Mutational analysis of a minibinder against a bacterial YdhG-like domain-containing protein

A loop tyrosine was the most distinctive residue of the site on the target, a bacterial YdhG-like domain-containing protein. In the starting model, the 93-residue minibinder surrounded it with its second helix, its third helix and the loop between them. All structures, and all gains, losses and neutral outcomes described here, were computed rather than measured.

Target sequence: MPESDAAIAGRIHELVAEHAPQLTPKTWYSQPAYANKEGKVILFVESAAKFKTRYCTLGFSEDAALDDGEIWPTSFAVISVTAAVEKKIADLIVRAAG

Starting binder sequence: SYADRIRLEKDANGNSVVVINVRPEDGVSKAQLGKAGKRVLKQMIAVAREEAAAGTLNSDAMREALKTLVTYVRQKNIDMDADEEMEELFDIL

In silico complex, binder last:
């Protein structure tokens, strides 16, 4: 069973605070986002409930530092934040924040 | 006009869709696209209110149109300064 938007967003918020504390939380398009010192949003969370999707989205803007050769991720479907998922998200957060 | 680069249209079924016609060579700034996107979002609110009052609103189609707009602007890090408009539309839907 998928976790709620609040549970997923809350856990992502904690991971950002822990692994990329230089990013500033903000509300962006009525949903959580995290901006660098220049004010550019690096990652954001999109509500499954508001958009009636099967999953919450962890998304990365073009300003995220995820470039890796010819292919790299820009968004992920998140059903729940298990220990294994937390580890993947934390790595993405550290890399995205640069 | 930059308003023509992001438009609200109706598909063959009468459902609202967002059309984004921005090419790299057009030279349109993020600020201009933000203004264009905000105008479309306000149009979506007006359409949603009118259709809800008429009992004809397809909320799922409007959410999909909104997702098209929001996915584009967030991916491109375009600010529409539209949190209130987003909340207003979600309240209708």
């Amino acid at each position: 069973m998928p976790e709620s938007d609040a549970a997923i967003a809350g856990r992502i918020h904690e991971l950002v605070a822990e692994h990329a504390p230089q990013l500033t939380p903000k509300t962006w398009y009525s949903q959580p986002a995290y901006a660098n010192k220049e004010g550019k949003v690096i990652l954001f969370v999109e509500s499954a409930a508001k958009f009636k999707t099967r999953y919450c989205t962890l998304g990365f803007s073009e300003d995220a530092a995820l470039d890796d050769g010819e292919i790299w991720p820009t968004s992920f479907a998140v059903i729940s934040v298990t220990a294994a998922v937390e580890k993947k998200i934390a790595d993405l957060i550290v890399r995205a924040a640069g | 006009s930059y308003a023509d680069r992001i438009r609200l249209e109706k598909d063959a079924n009468g459902n609202s869709v967002v059309v984004i016609n921005v090419r790299p060579e057009d030279g349109v700034s993020k600020a201009q696209l933000g203004k264009a996107g905000k105008r479309v979002l306000k149009q979506m609110i007006a359409v949603a209110r009118e259709e809800a009052a008429a009992g004809t609103l397809n909320s799922d189609a409007m959410r999909e149109a909104l997702k098209t707009l929001v996915t584009y602007v967030r991916q491109k890090n375009i600010d529409m300064d539209a949190d209130e408009e987003m909340e207003e539309l979600f309240d209708i839907l």

Besides this tyrosine, Y29, the target presented aromatic W28, F44 and F51, acidic E46, E62 and D63, and basic K50 and K52. All mutations were in the binder. Each variant was built from and compared with the working design, the best design up to that point.

With Q75→H in helix 2, predicted affinity rose. Glutamine had made a backbone-to-backbone hydrogen bond with target E62. Histidine kept that bond and also rested against target F44 and T74, which probably accounted for the gain. The mutation was carried forward.

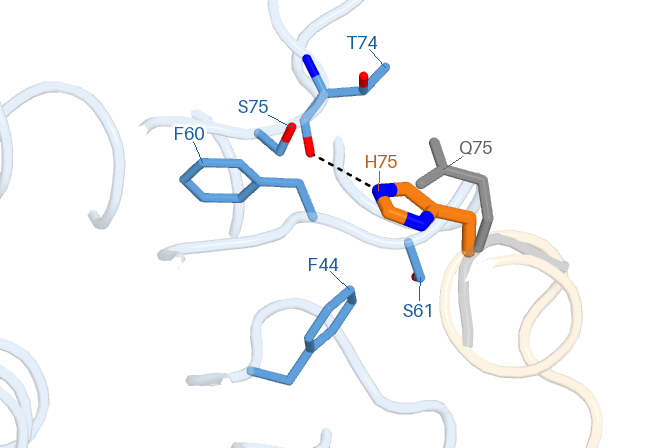
Q75→H near target F44 and T74, with the old side chain in gray, the new one in orange and target residues in blue. Only one of the repeated predictions is pictured each time, with dashes for its possible hydrogen bonds; only those that persist from model to model count as bonds in the text.

Combining R74→M in helix 2 with E85→L in helix 3 gave a better predicted binder. Methionine gave up arginine's salt bridge to target E46 but stayed against target W28, Y29 and F44, whose rings suit a flexible nonpolar chain. Binder K67 gained contact with target T53 and a hydrogen bond to target T57. Position 85 had no stable target contact before or after, although this variant could not separate the two effects. Both mutations entered the working design.

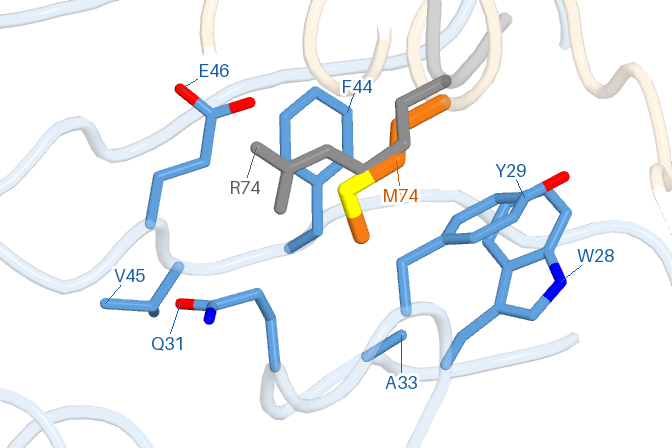
R74→M with target W28, Y29, F44 and E46.

H75→Y was predicted to impair binding. Tyrosine preserved the backbone bond to target E62 and lay against target S61, E62 and T74, but lacked the hydrogen bond that histidine now made to the backbone of target F60. The larger ring may have fitted this partly polar spot less well. Histidine stayed.

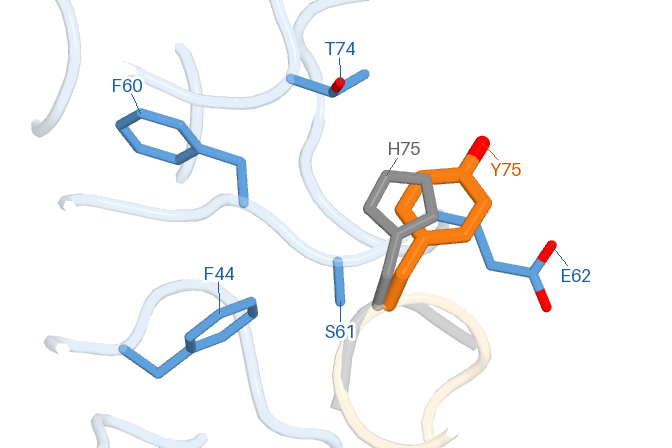
H75→Y beside target F60, S61, E62 and T74.

The pair V70→L in helix 2 and F90→Y in helix 3 produced a large predicted loss. Leucine touched target Y29 and F51, as valine had. Phenylalanine had reached target S30, K50 and F51, whereas tyrosine retained only K50, and the bond from binder K67 to target T57 disappeared. Either the bulkier leucine or the added hydroxyl could have disturbed the fit, and neither was kept.

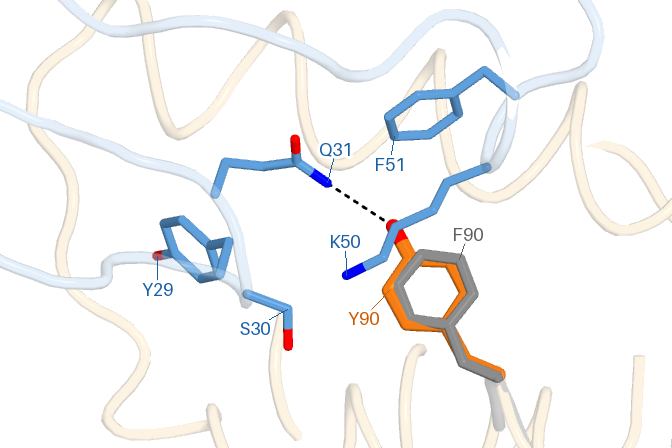
F90→Y near target S30, K50 and F51.

When R63→K, N77→F, M86→F and E87→D were introduced together, predicted affinity fell sharply. In the working design, R63 of helix 2 bonded to the backbone of target K50, and loop residue N77 to target V41, S61 and D63. In helix 3, M86 touched target Y29 and E87 bonded to target S30. The variant could not be placed reliably on the target, so its contacts offered no explanation. It was discarded.

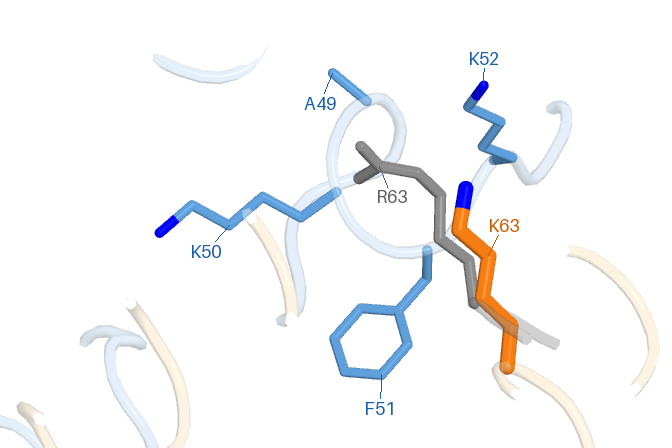
R63→K with target K50, F51 and K52.

The loop mutation D79→E left predicted affinity essentially unchanged. Aspartate had only grazed target W28 and Y29, while the longer glutamate formed a salt bridge with target K26 and a hydrogen bond with target W28. The cost of ordering and desolvating a flexible charged chain may have offset these additions. The working design kept D79.

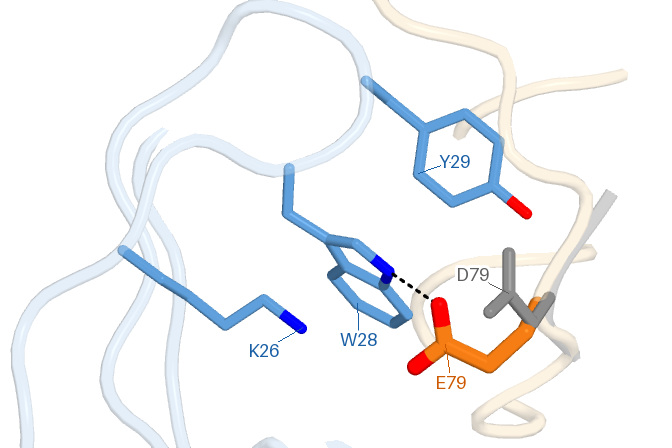
D79→E beside target K26, W28 and Y29.

A variant carrying D60→T, R63→S and K67→S in helix 2, plus I78→V in the loop, was about as likely to bind as the working design, by the model. Serine at 63 lost the bond to the backbone of target K50, and serine at 67 lost the links to target E46 and T57. Threonine scarcely reached target K52, while valine preserved the backbone bond to target Y29. New contacts elsewhere, including binder D83 with target T27, may have compensated, or the lost bonds may have been worth little. The variant was not adopted.

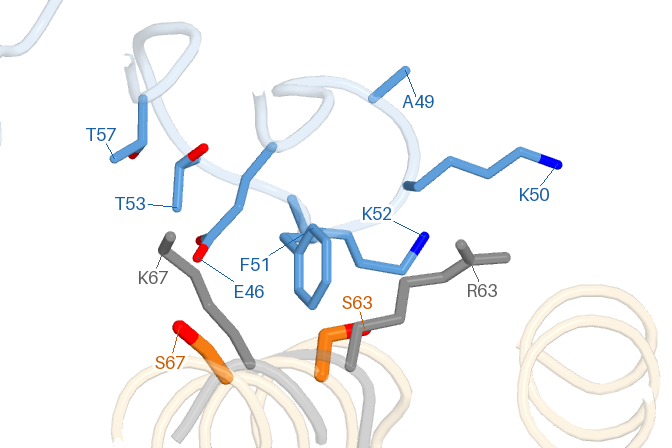
R63→S and K67→S with target E46, K50, F51, K52 and T57.

R63→E alone made a poorer predicted binder. Glutamate stayed against target F51 and K52 and formed a salt bridge with the latter, but the bond to the backbone of target K50 was lost. Binder D60 also left target K52, and binder K67 lost its bond to target T57. Since serine had been tolerated in combination, the negative charge was a likelier cause than the absence of arginine. R63 was retained.

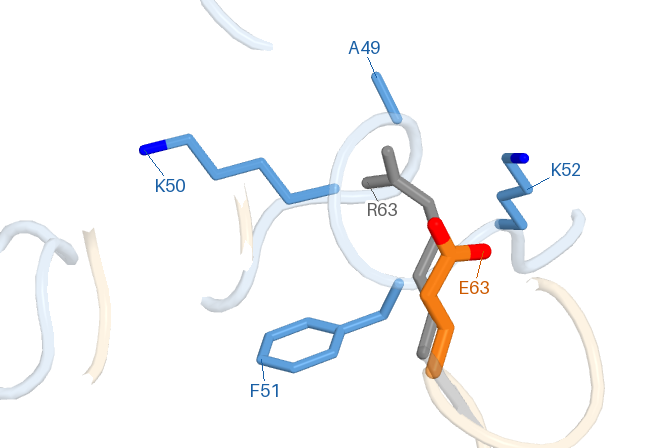
R63→E near target K50, F51 and K52.

V73→M in helix 2 brought a predicted gain. Both residues contacted target Y29, but the longer methionine plausibly covered the ring better. Elsewhere, the backbone of binder D83 gained a hydrogen bond to target S30, while binder F90 lost touch with that serine. This variant became the working design.

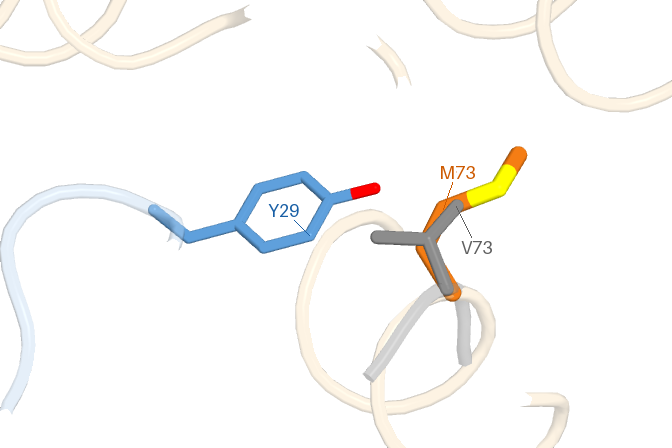
V73→M beside target Y29.

Together, R5→K, V19→P, H75→Q and D91→G were predicted to improve binding. Loop positions 5 and 19 and helix 3 position 91 had no persistent target contact in either form. The restored glutamine kept contact with target F44 and the backbone bond to target E62, and bonded to the target backbone at T74 instead of F60. Binder D79 gained a hydrogen bond to target W28. Histidine had earlier outperformed glutamine, and no single mutation could be credited here. All four were carried forward.

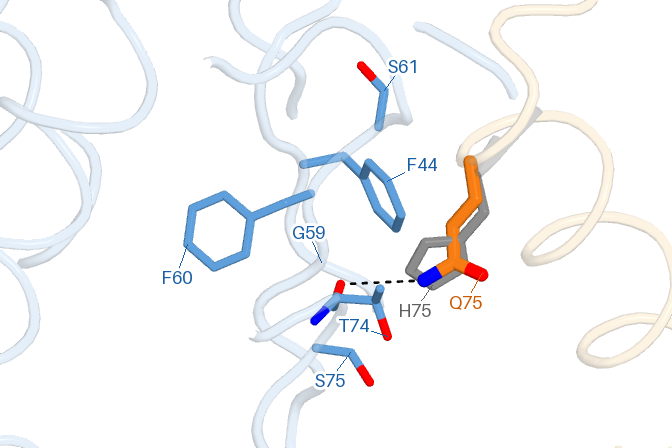
H75→Q with target F44, F60 and T74.

Predicted affinity fell with the reversion M74→R. Arginine recovered its salt bridge to target E46 and still met target W28, Y29 and F44. However, binder T71 lost its hydrogen bond to target E46, and binder K67 lost its hold on target T53 and T57. Arginine apparently competed with these neighbors around the glutamate. This single mutation supported a role for methionine in the earlier paired gain, and M74 remained.

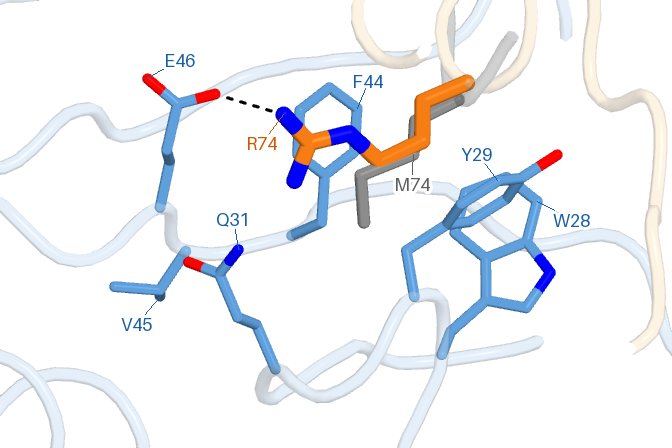
M74→R among target W28, Y29, F44 and E46.

M86→F in helix 3 made the design less likely to bind, by the model. Phenylalanine touched target Y29 as methionine had, but binder A82 lost contact with that tyrosine, and binder D79 and D83 lost their interactions with target W28. The rigid ring probably displaced its neighbors where methionine could adapt. The mutation was dropped.

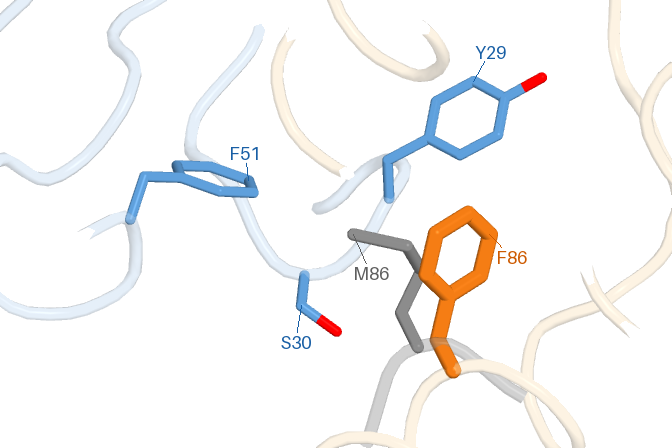
M86→F near target Y29, S30 and F51.

In the loop, N77→R resulted in a predicted loss. Asparagine had hydrogen-bonded to the backbone of target V41 and to target S61 and D63. Arginine exchanged this network for a salt bridge with target D63 and brought its positive charge close to target K40. The compact amide, both a donor and an acceptor, seemed the better match and was kept.

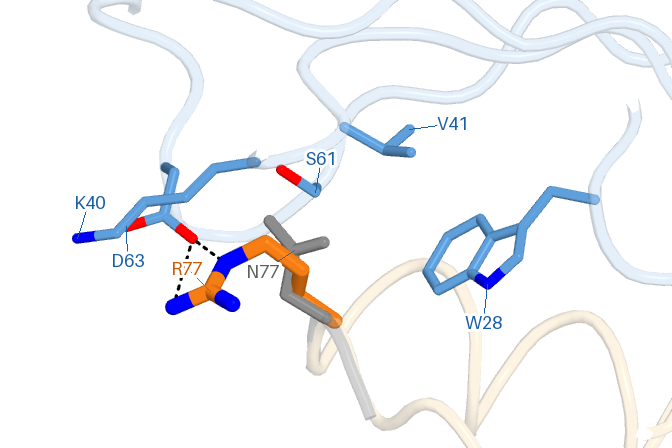
N77→R with target K40, V41, S61 and D63.

K67→R had no appreciable effect on predicted binding. Arginine reproduced lysine's salt bridge to target E46, hydrogen bond to target T57 and contacts with target F51 and T53. Either long cationic chain appeared to serve, and lysine stayed in place.

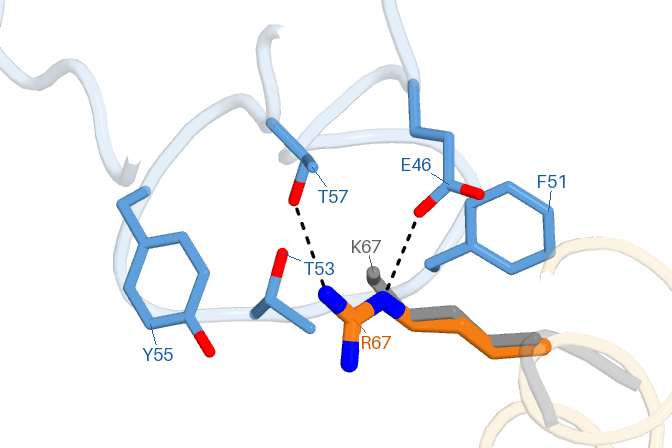
K67→R beside target E46, F51, T53 and T57.

I78→L gave a poorer predicted binder. Both residues bonded to target Y29 through their backbone, and the only other change was an added contact between binder V70 and target F51. The contacts did not explain the result. Because valine had been tolerated in combination, a β-branched residue may have helped to shape the loop. Isoleucine was retained.

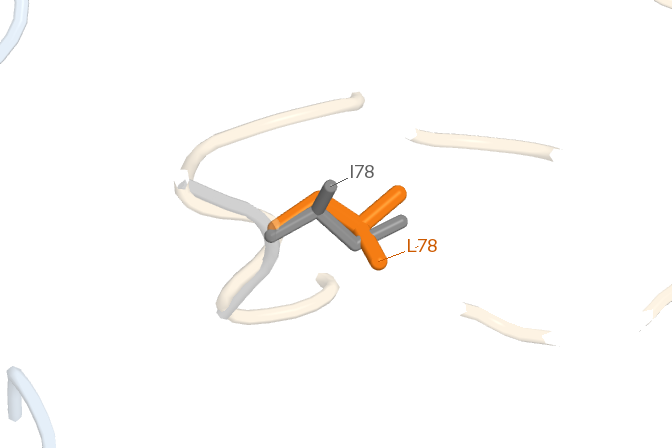
I78→L, with no target residue near enough to be drawn.

The combination K67→R, M73→V, D83→T and F90→L was predicted to impair binding severely. Arginine and valine preserved their predecessors' contacts, although valine undid an earlier gain. In helix 3, aspartate had touched target W28 and bonded to the backbone of target Y29 and S30, whereas threonine only brushed that loop. Leucine kept contact with target K50 but lost target F51. As K67→R alone had been neutral, some mixture of the other three was probably responsible. The variant was set aside.

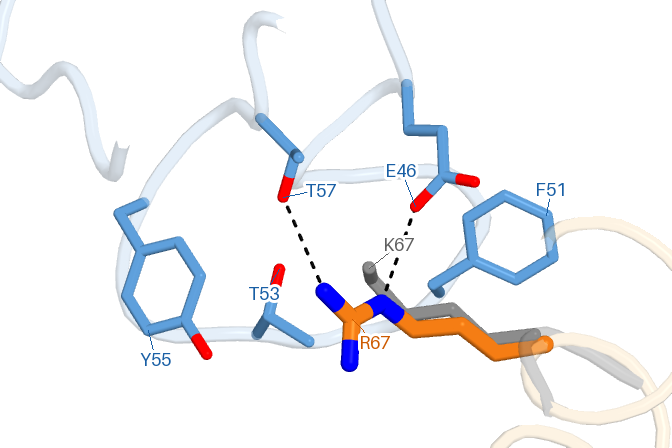
K67→R with target E46, F51, T53, Y55 and T57.

With V70→T and D83→N, predicted affinity held about level. Threonine remained against target Y29 and added a hydrogen bond to target E46. Asparagine lost contact with target W28 but bonded to the target backbone at T27, Y29 and S30, suggesting that hydrogen bonding mattered more than charge at position 83. Neither mutation was adopted.

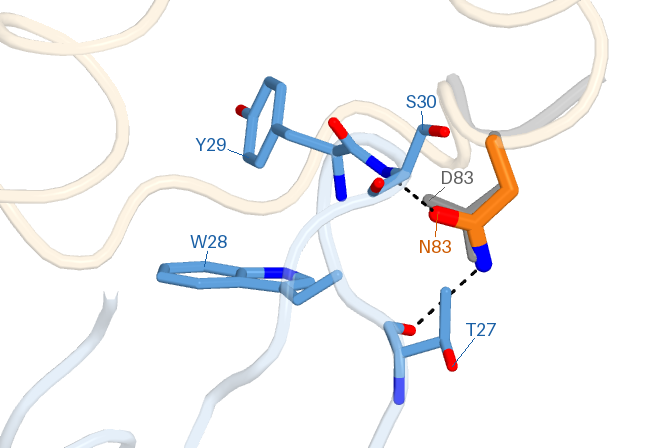
D83→N beside target T27, W28, Y29 and S30.

The best design overall carried R5→K, V19→P, V73→M, R74→M, E85→L and D91→G, with position 75 back at glutamine. It was a far better predicted binder than the starting design, and its interface was modelled with confidence.

Final binder sequence: SYADKIRLEKDANGNSVVPINVRPEDGVSKAQLGKAGKRVLKQMIAVAREEAAAGTLNSDAMREALKTLVTYMMQKNIDMDADELMEELFGIL

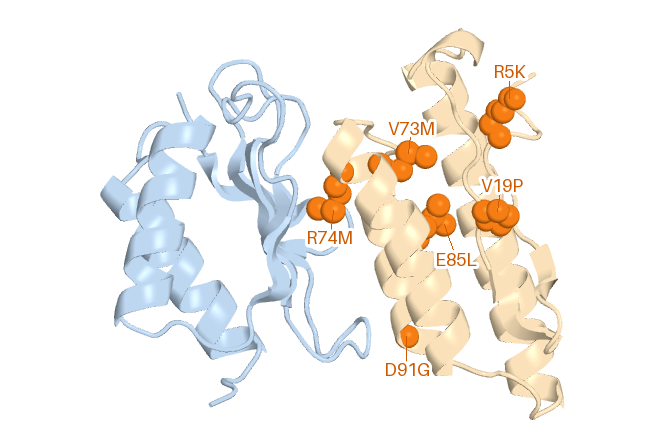
The final complex, with the target in pale blue, the binder in pale orange and side chains that differ from the start as orange spheres.

Overall, the predictions favored flexible nonpolar side chains around target Y29, namely methionine at binder positions 73, 74 and 86, with M74 also covering target W28 and F44. They favored compact hydrogen-bonding groups alongside: asparagine at 77 for target V41, S61 and D63, and aspartate or perhaps asparagine at 83 for the backbone of the tyrosine loop. Glutamine or histidine served at 75, lysine or arginine at 67, and isoleucine at 78. Phenylalanine at 90, against target K50 and F51, was supported only by variants with several mutations. The predictions argued against glutamate at 63, arginine at 74 or 77, tyrosine at 75, leucine at 78 and phenylalanine at 86, and no single mutation that added a salt bridge produced a predicted gain.